The target was a DeoR family transcriptional regulator from Streptomyces.

Target sequence: MTREERWRRLLDLLVERDGLEVEAAAEALGVSAATIRRDLDRLAEQQLLVRTRGGAVPHGVSYELPLRYRTS

Starting nanobody, numbered sequentially along its chain: EVQLVESGGGLVRAGGSLRLSCAASLRTSSSYIFAMGWFRQDPGKEREFVAAISLIRGTTSYPDSVKGRFTISKDNARNAVYLQMNNLKPEDTAVYYCAVGILELRDAEDYLYWGQGTQVTVSS

A model of the two together, with the target as the first chain:
């Protein structure tokens, strides 16, 4: 599984569950917790999500990023 | 799924300039488009990173080979990015591809959707 595929699945989990926990995401994706933490840190650095103590939550009041570049 | 349409390629003399455009349109609601990039490729070679931009933060990334000569920019209203290529050299001759991904990374493997490419030819 490529890094882009893993990040896409992480974002799917984040949106579906309105947040995620590192250990649950690691189990769901079949990768280490350390890998998930690095992914979440990198995505948070780019303001695509907000880190919590044990996971992450969607960025902003509503999580609109997946739909930001829809055709009008 | 995302559809990408590149334009602006062509033939130019060394030292000249070209501006490439890439417009993105969403085909499905599940696409995450947070970054766009440009890569180039000669036949029989791997795609080479040229430029990338975050559509959220506007941050950019370039390899040393084009830094100072090429500029990537975005137009969120048109769902488009542009690559301004100045001081072109024969070595810049390639097919240029637009790509979309999550972060403005340098590896082609980190980009999910790709355009069909536009030819840039720089003559001496």
């Amino acid at each position: 599984m490529t890094r882009e595929e893993r990040w896409r699945r992480l974002l799917d989990l984040l949106v579906e569950r309105d947040g995620l926990e590192v250990e649950a995401a690691a189990e769901a994706l079949g990768v280490s917790a350390a890998t998930i933490r690095r992914d979440l840190d990198r995505l948070a650095e780019q303001q695509l999500l907000v880190r919590t103590r044990g996971g992450a939550v969607p960025h902003g009041v509503s999580y609109e990023l997946p739909l930001r570049y829809r055709t009008s | 799924e995302v559809q990408l349409v590149e334009s602006g390629g062509g033939l130019v003399r060394a030292g000249g300039s070209l501006r490439l455009s890439c417009a993105a349109s969403l085909r499905t609601s599940s696409s995450y488009i947070f970054a766009m990039g440009w890569f180039r490729q000669d036949p029989g070679k791997e795609r080479e990173f040229v430029a990338a931009i975050s559509l959220i933060r506007g941050t950019t990334s370039y390899p040393d080979s084009v830094k100072g000569r090429f500029t990537i920019s975005k137009d969120n209203a048109r769902n488009a990015v542009y690559l301004q290529m100045n001081n072109l050299k024969p070595e810049d001759t390639a097919v240029y591809y637009c790509a979309v991904g999550i972060l403005e990374l340098r590896d082609a493997e980190d980009y999910l959707y790709w355009g069909q490419g536009t030819q840039v030819t720089v003559s001496s």

All structures and binding effects described here were predicted by computation, and none was measured.

The first candidate carried L105Q, exchanging a leucine in the binder's CDR3 loop for a polar glutamine. The starting design could not be placed reliably on the target, so Leu105 had no known contacts. This candidate scored about level with the start and was just as hard to place. The starting design remained the parent sequence, the best so far and the base for the next mutation.

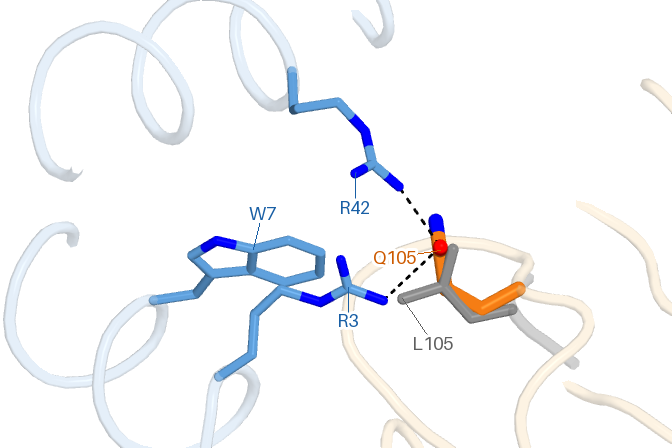
Close-up of L105Q, with the old side chain in gray, the new one in orange, and target residues Arg3, Trp7 and Arg42 in blue. The close-ups each come from a single predicted structure, whose polar contacts are dashed; some don't hold up in repeat predictions, and the text doesn't count them.

Y32R put a positively charged arginine in place of a CDR1 tyrosine whose partners were likewise unknown. The candidate scored below the parent sequence and was dropped. Its binding mode stayed uncertain, so contacts could not explain the decline.

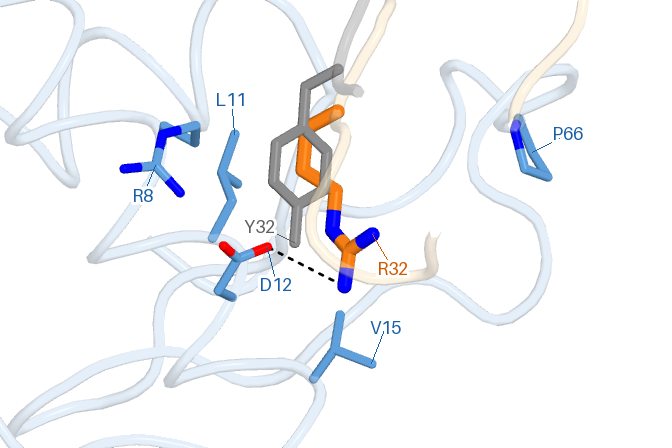
Y32R beside target residues Arg8, Leu11, Asp12, Val15 and Pro66.

F34L in CDR1 and L55A in CDR2 together shrank two hydrophobic side chains, neither with assignable contacts. The pair scored below the parent sequence and was not kept. No dependable complex emerged, and either mutation could have been responsible.

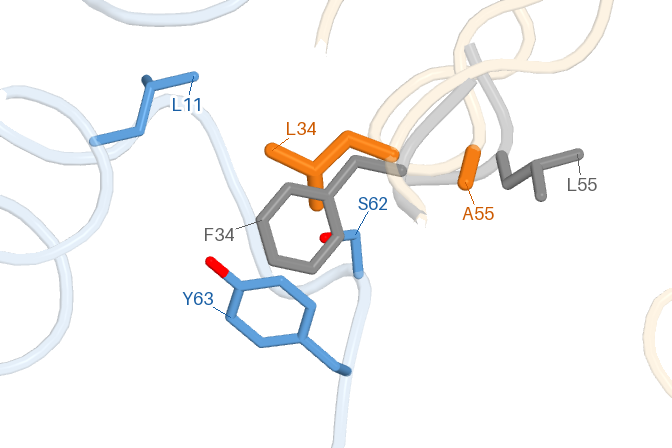
F34L and L55A near target Leu11, Ser62 and Tyr63, with the old binder overlaid on the new pose.

R57T replaced a long, positive CDR2 arginine, also without known partners, with a short, neutral threonine. This candidate scored above the parent sequence and took its place. The binder now settled into a well-defined position, where Thr57 hydrogen-bonded to target Gln46 and lay against both Gln46 and Gln47, at the end of a helix. A small hydroxyl-bearing side chain probably suited these amides, and shedding a positive charge may also have helped against an arginine-rich target.

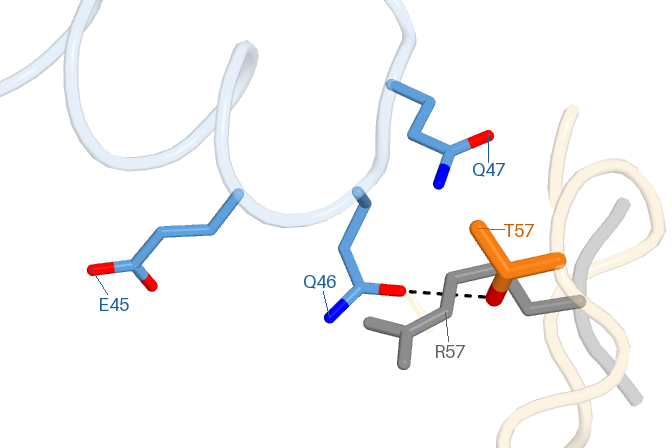
R57T alongside Glu45, Gln46 and Gln47 of the target.

Y32R was then tried on the new parent sequence. Here the binder's Tyr32 rested against target Arg8, Leu11, Asp12 and Arg70, with hydrogen bonds to Arg70 and to both the side chain and backbone of Asp12. The candidate scored far below the parent sequence and was discarded. The binder no longer had a reliable position. Although arginine could in principle pair with Asp12, it probably lost the ring's flat packing surface while bringing positive charge near the target's arginines.

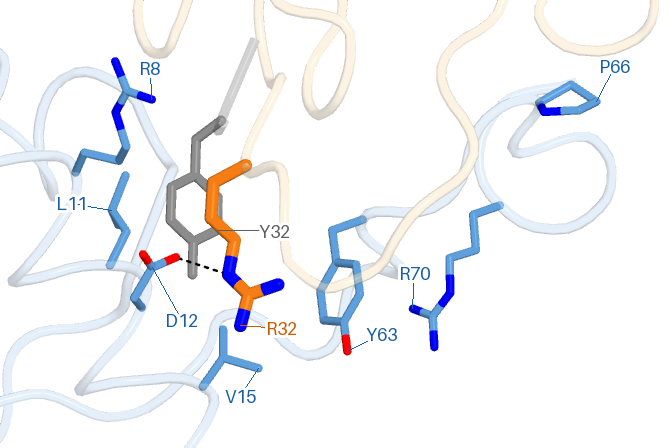
Y32R among target residues including Arg8, Leu11, Asp12 and Arg70.

D110K reversed the charge of the CDR3 aspartate that formed a salt bridge with target Arg3. It scored far below the parent sequence, so Asp110 stayed. The predicted complex became uncertain, plausibly because an attraction to Arg3 had turned into a repulsion.

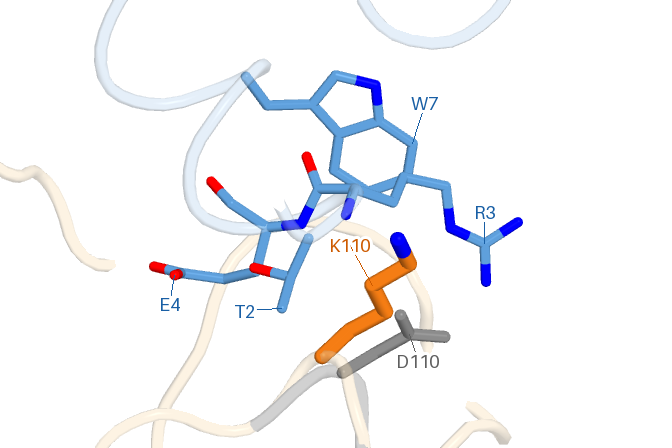
D110K overlaid on the earlier design's pose, with target Thr2, Arg3, Glu4 and Trp7.

S54T added a methyl group to a CDR2 serine that only grazed target Gln46. The result scored far below the parent sequence and was rejected, with no trustworthy placement remaining. So light a contact did not explain so large a loss, though a branched side chain may have crowded the loop or altered its shape.

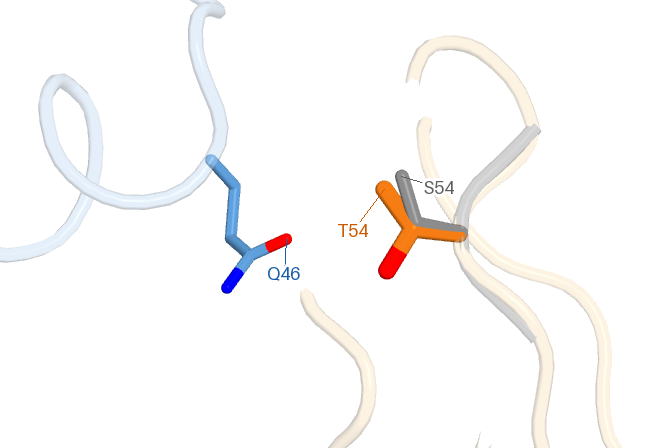
S54T overlaid on the earlier design's pose, next to target Gln46.

L112K introduced a lysine in CDR3 where leucine had leaned on target Glu4. Scoring above the parent sequence, this candidate was carried forward. Lys112 touched both Glu4 and Arg8 of the target, while the binder's Glu104 lost its hydrogen bond and packing with target Gln46. Lysine probably preserved the packing through its long aliphatic stem while offering a charge complementary to Glu4. That apparently outweighed sitting close to the like charge of Arg8.

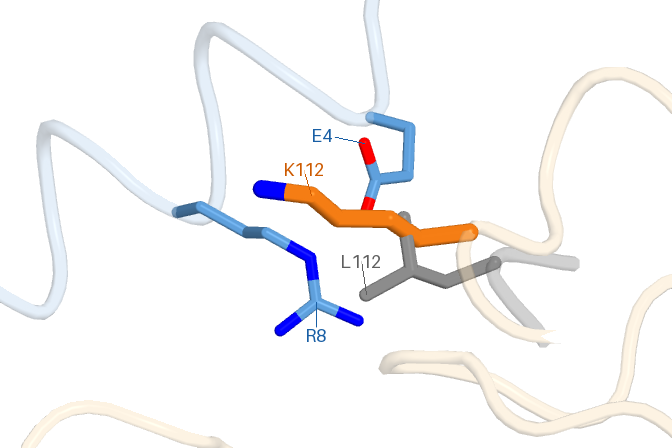
L112K with target residues Glu4 and Arg8.

G101A gave a methyl side chain to a CDR3 glycine that lightly brushed target Arg8. This candidate scored far below the parent sequence and was set aside. Its position on the target was unresolved. Glycine fits tight spaces and allows backbone angles that other residues disfavor, and either property may have mattered here.

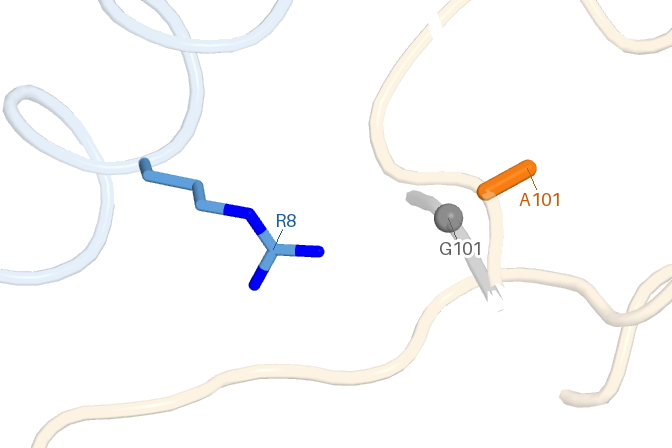
G101A superimposed on the earlier design's pose, near target Arg8.

E109N swapped a CDR3 glutamate, in marginal contact with target Glu4, for a shorter, neutral asparagine. Glu109 was retained, because the candidate scored far below the parent sequence. The binder could no longer be placed with confidence, which the direct contacts did not explain. The glutamate might have supported the loop's conformation or the binder's overall charge balance.

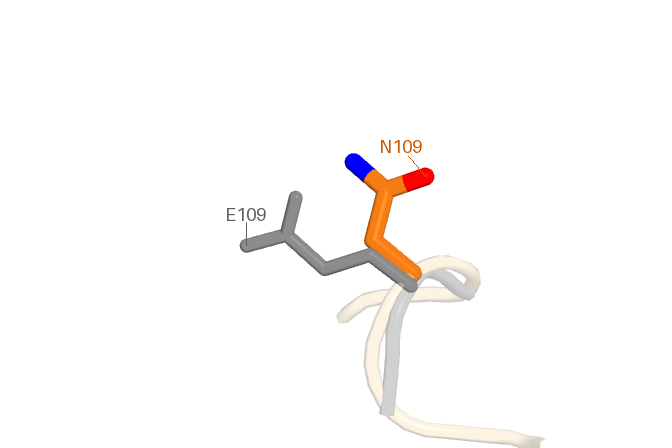
E109N superimposed on the earlier design's pose, with no target residue close enough to draw.

The next candidate combined I56V in CDR2 with E104P in CDR3. Ile56 had packed against target Gln47 and Leu48, while Glu104 by now only skimmed target Gln46. The combination scored above the parent sequence, and both mutations were adopted. Val56 contacted target Leu48 and Pro66, and Pro104 kept a faint contact with Gln46. Valine may have fitted the target's loops better, or proline may have stiffened CDR3 in a useful shape, but their contributions could not be separated.

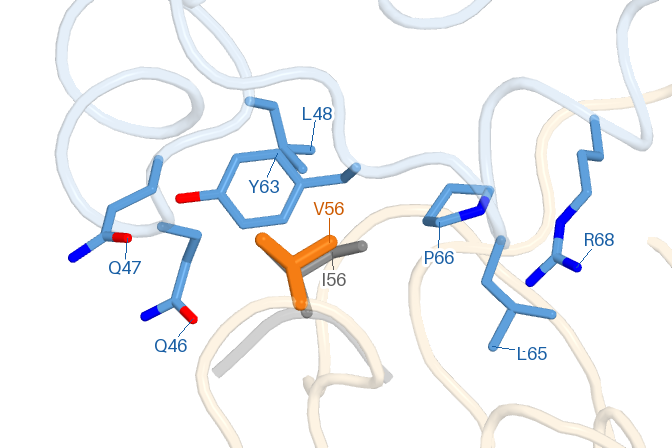
I56V among target residues including Gln47, Leu48 and Pro66.

I33Y placed a tyrosine in CDR1 where isoleucine had lain against target Tyr69. The candidate scored about the same as the parent sequence, which stayed in place. Tyr33 only just reached target Pro66 and Tyr69. Elsewhere, binder Phe34 gained contact with target Leu67 and binder Asp110 with target Trp7, while the backbone of binder Tyr32 lost a hydrogen bond to target Arg8. These gains and losses may have roughly cancelled.

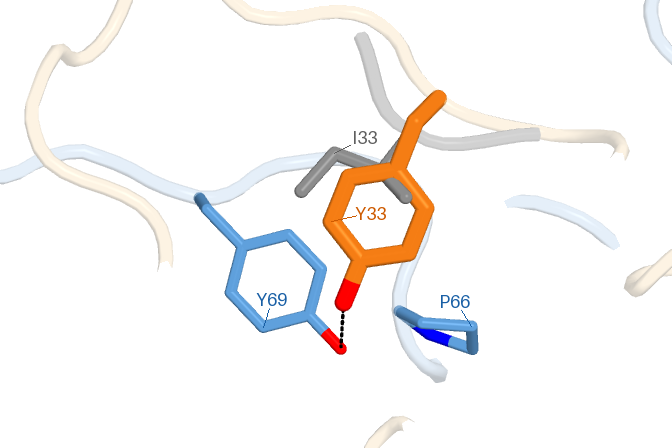
I33Y beside Pro66 and Tyr69 of the target.

Y32N in CDR1 and I102R in CDR3 changed two residues facing the same target helix. Tyr32 had contacted target Leu11, Asp12 and Arg70 and made hydrogen bonds to Arg8, Leu11 and Asp12, while Ile102 had nestled against target Trp7, Arg8 and Leu11. Together the mutations scored far below the parent sequence, and neither was kept. The binding mode became unclear. Asparagine probably could not replace the ring's packing, and arginine would bring charge to a largely hydrophobic patch beside Arg8, but neither effect was isolated.

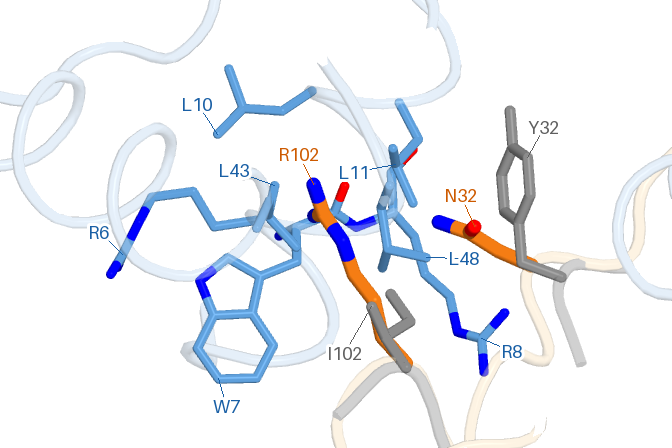
Y32N and I102R overlaid on the earlier design's pose, with target residues including Trp7, Arg8 and Leu11.

D110Y offered a neutral aromatic ring in place of the CDR3 aspartate paired with target Arg3. It scored far below the parent sequence and was dropped, having yielded no dependable complex. Since lysine and tyrosine both fared badly here, the simplest inference was that the salt bridge itself mattered, beyond merely avoiding a positive charge.

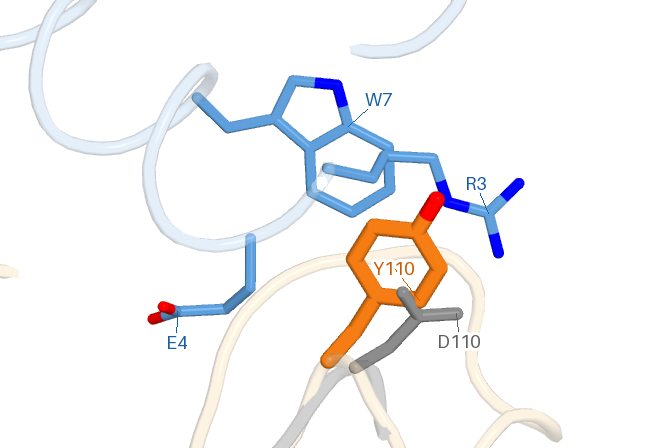
D110Y overlaid on the earlier design's pose, with target Arg3, Glu4 and Trp7.

L26I moved the branch point of a CDR1 side chain that touched target Tyr69. The candidate scored on a par with the parent sequence and was not adopted. Ile26 lay against target Leu67 instead, suggesting an even trade of one hydrophobic contact for another on the same loop.

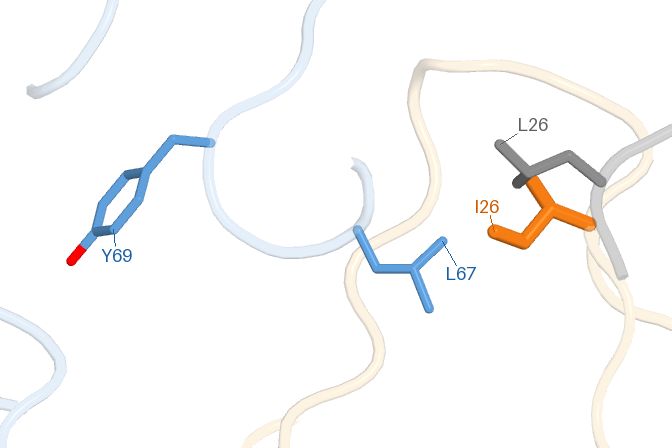
L26I with target residues Leu67 and Tyr69.

V56F enlarged the CDR2 valine that sat against target Leu48 and Pro66. This candidate scored below the parent sequence, so valine remained. Phe56 kept the Leu48 contact but not the one with Pro66, and binder Asp110 gained contact with target Trp7. The site seemed to suit compact, branched side chains such as valine or isoleucine better than a large ring.

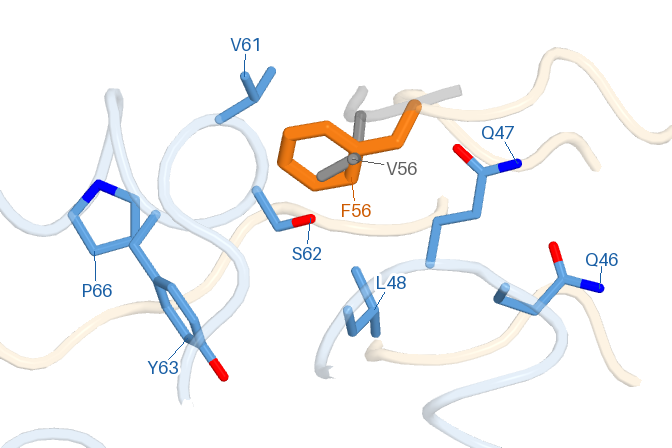
V56F surrounded by target residues including Gln47, Leu48, Tyr63 and Pro66.

P104S replaced the CDR3 proline, which made only glancing contact with target Gln46, with serine. The candidate scored far below the parent sequence and was rejected. Its placement on the target was no longer reliable. Greater loop flexibility was a possible cause, but earlier designs had held a defined position with glutamate here, so proline was not the only workable residue. The contacts did not settle why serine did so poorly.

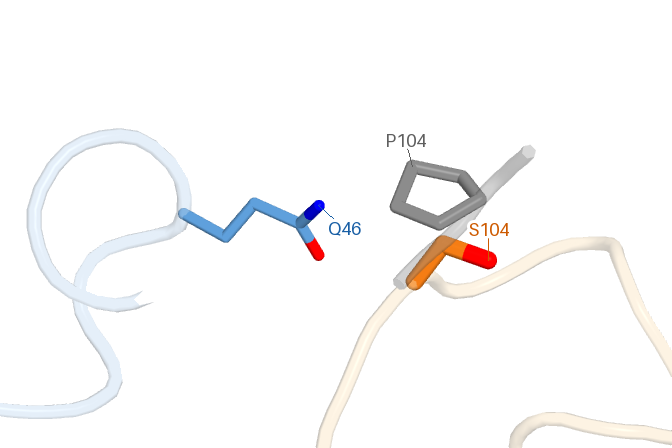
P104S superimposed on the earlier design's pose, near target Gln46.

L105S put a small, polar serine in CDR3 where leucine had packed against target Trp7. It scored above the parent sequence and replaced it. Ser105 merely brushed target Arg3 and Arg42, but contacts shifted elsewhere. The binder's framework residue Ala24 met target Leu67, its Phe34 traded target Leu11 for Tyr63, and its Ser54 gained a hydrogen bond to target Gln46. The backbone of binder Tyr32 lost its hydrogen bond to target Arg8. Removing bulk probably let the binder reseat itself. Glutamine had made no clear difference at this position, but it is larger and was tried before the binder had a defined pose.

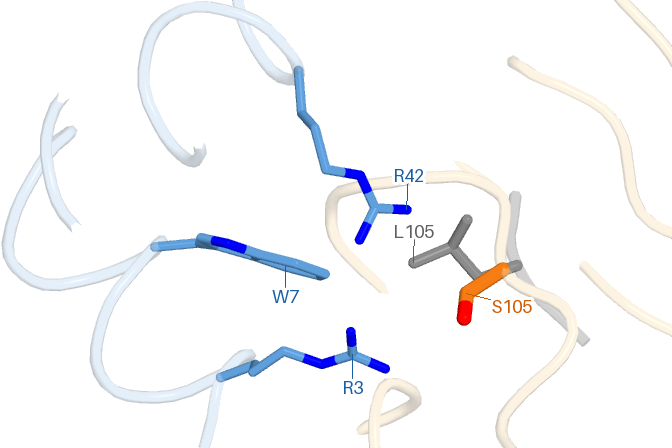
L105S with target residues Arg3, Trp7 and Arg42.

That candidate was the best overall. Carrying I56V, R57T, E104P, L105S and L112K, it scored far above the starting design and had a confidently predicted interface.

Final sequence: EVQLVESGGGLVRAGGSLRLSCAASLRTSSSYIFAMGWFRQDPGKEREFVAAISLVTGTTSYPDSVKGRFTISKDNARNAVYLQMNNLKPEDTAVYYCAVGILPSRDAEDYKYWGQGTQVTVSS

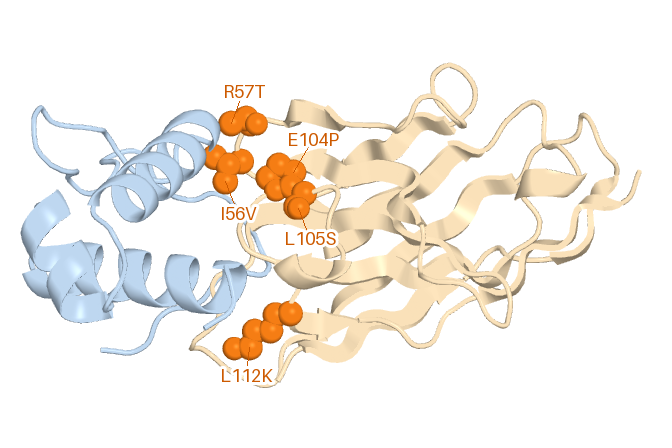
The whole final complex, with the target in pale blue, the binder in pale orange and the side chains that differ from the start as orange spheres.

Against this target, the predictions favored a binder that covered the helix running from Arg3 through Asp12 with hydrophobic packing flanked by complementary charges. The binder's Ile102 lay on target Trp7, Arg8 and Leu11, and its Leu103 reached from target Trp7 to Arg42, Leu43 and Gln46. Binder position 32 favored tyrosine, which could both pack on the helix and hydrogen-bond to target Asp12. The binder's acidic Asp107 and Asp110 paired with target Arg3, and lysine was preferred to leucine at binder position 112, beside target Glu4.

Around target Gln46, Gln47 and Leu48, the predictions favored compact binder residues: Ser54 and Thr57 to hydrogen-bond with Gln46, Pro104 to rest against it, and a small aliphatic side chain at position 56. Serine was preferred to leucine at binder position 105. The binder's Ala24, Phe34, Leu55 and Asn79 completed the interface along the target loop bearing Tyr63, Pro66 and Leu67, while the swaps tried at binder positions 26 and 33 made little difference.

The predictions disfavored arginine at binder positions 32 and 57, loss of the acid at 109 or 110, added bulk at 54, 56 or 101, and serine at 104. Several of these residues had hardly touched the target when they were mutated, so a light contact was no sign that a position could be changed freely.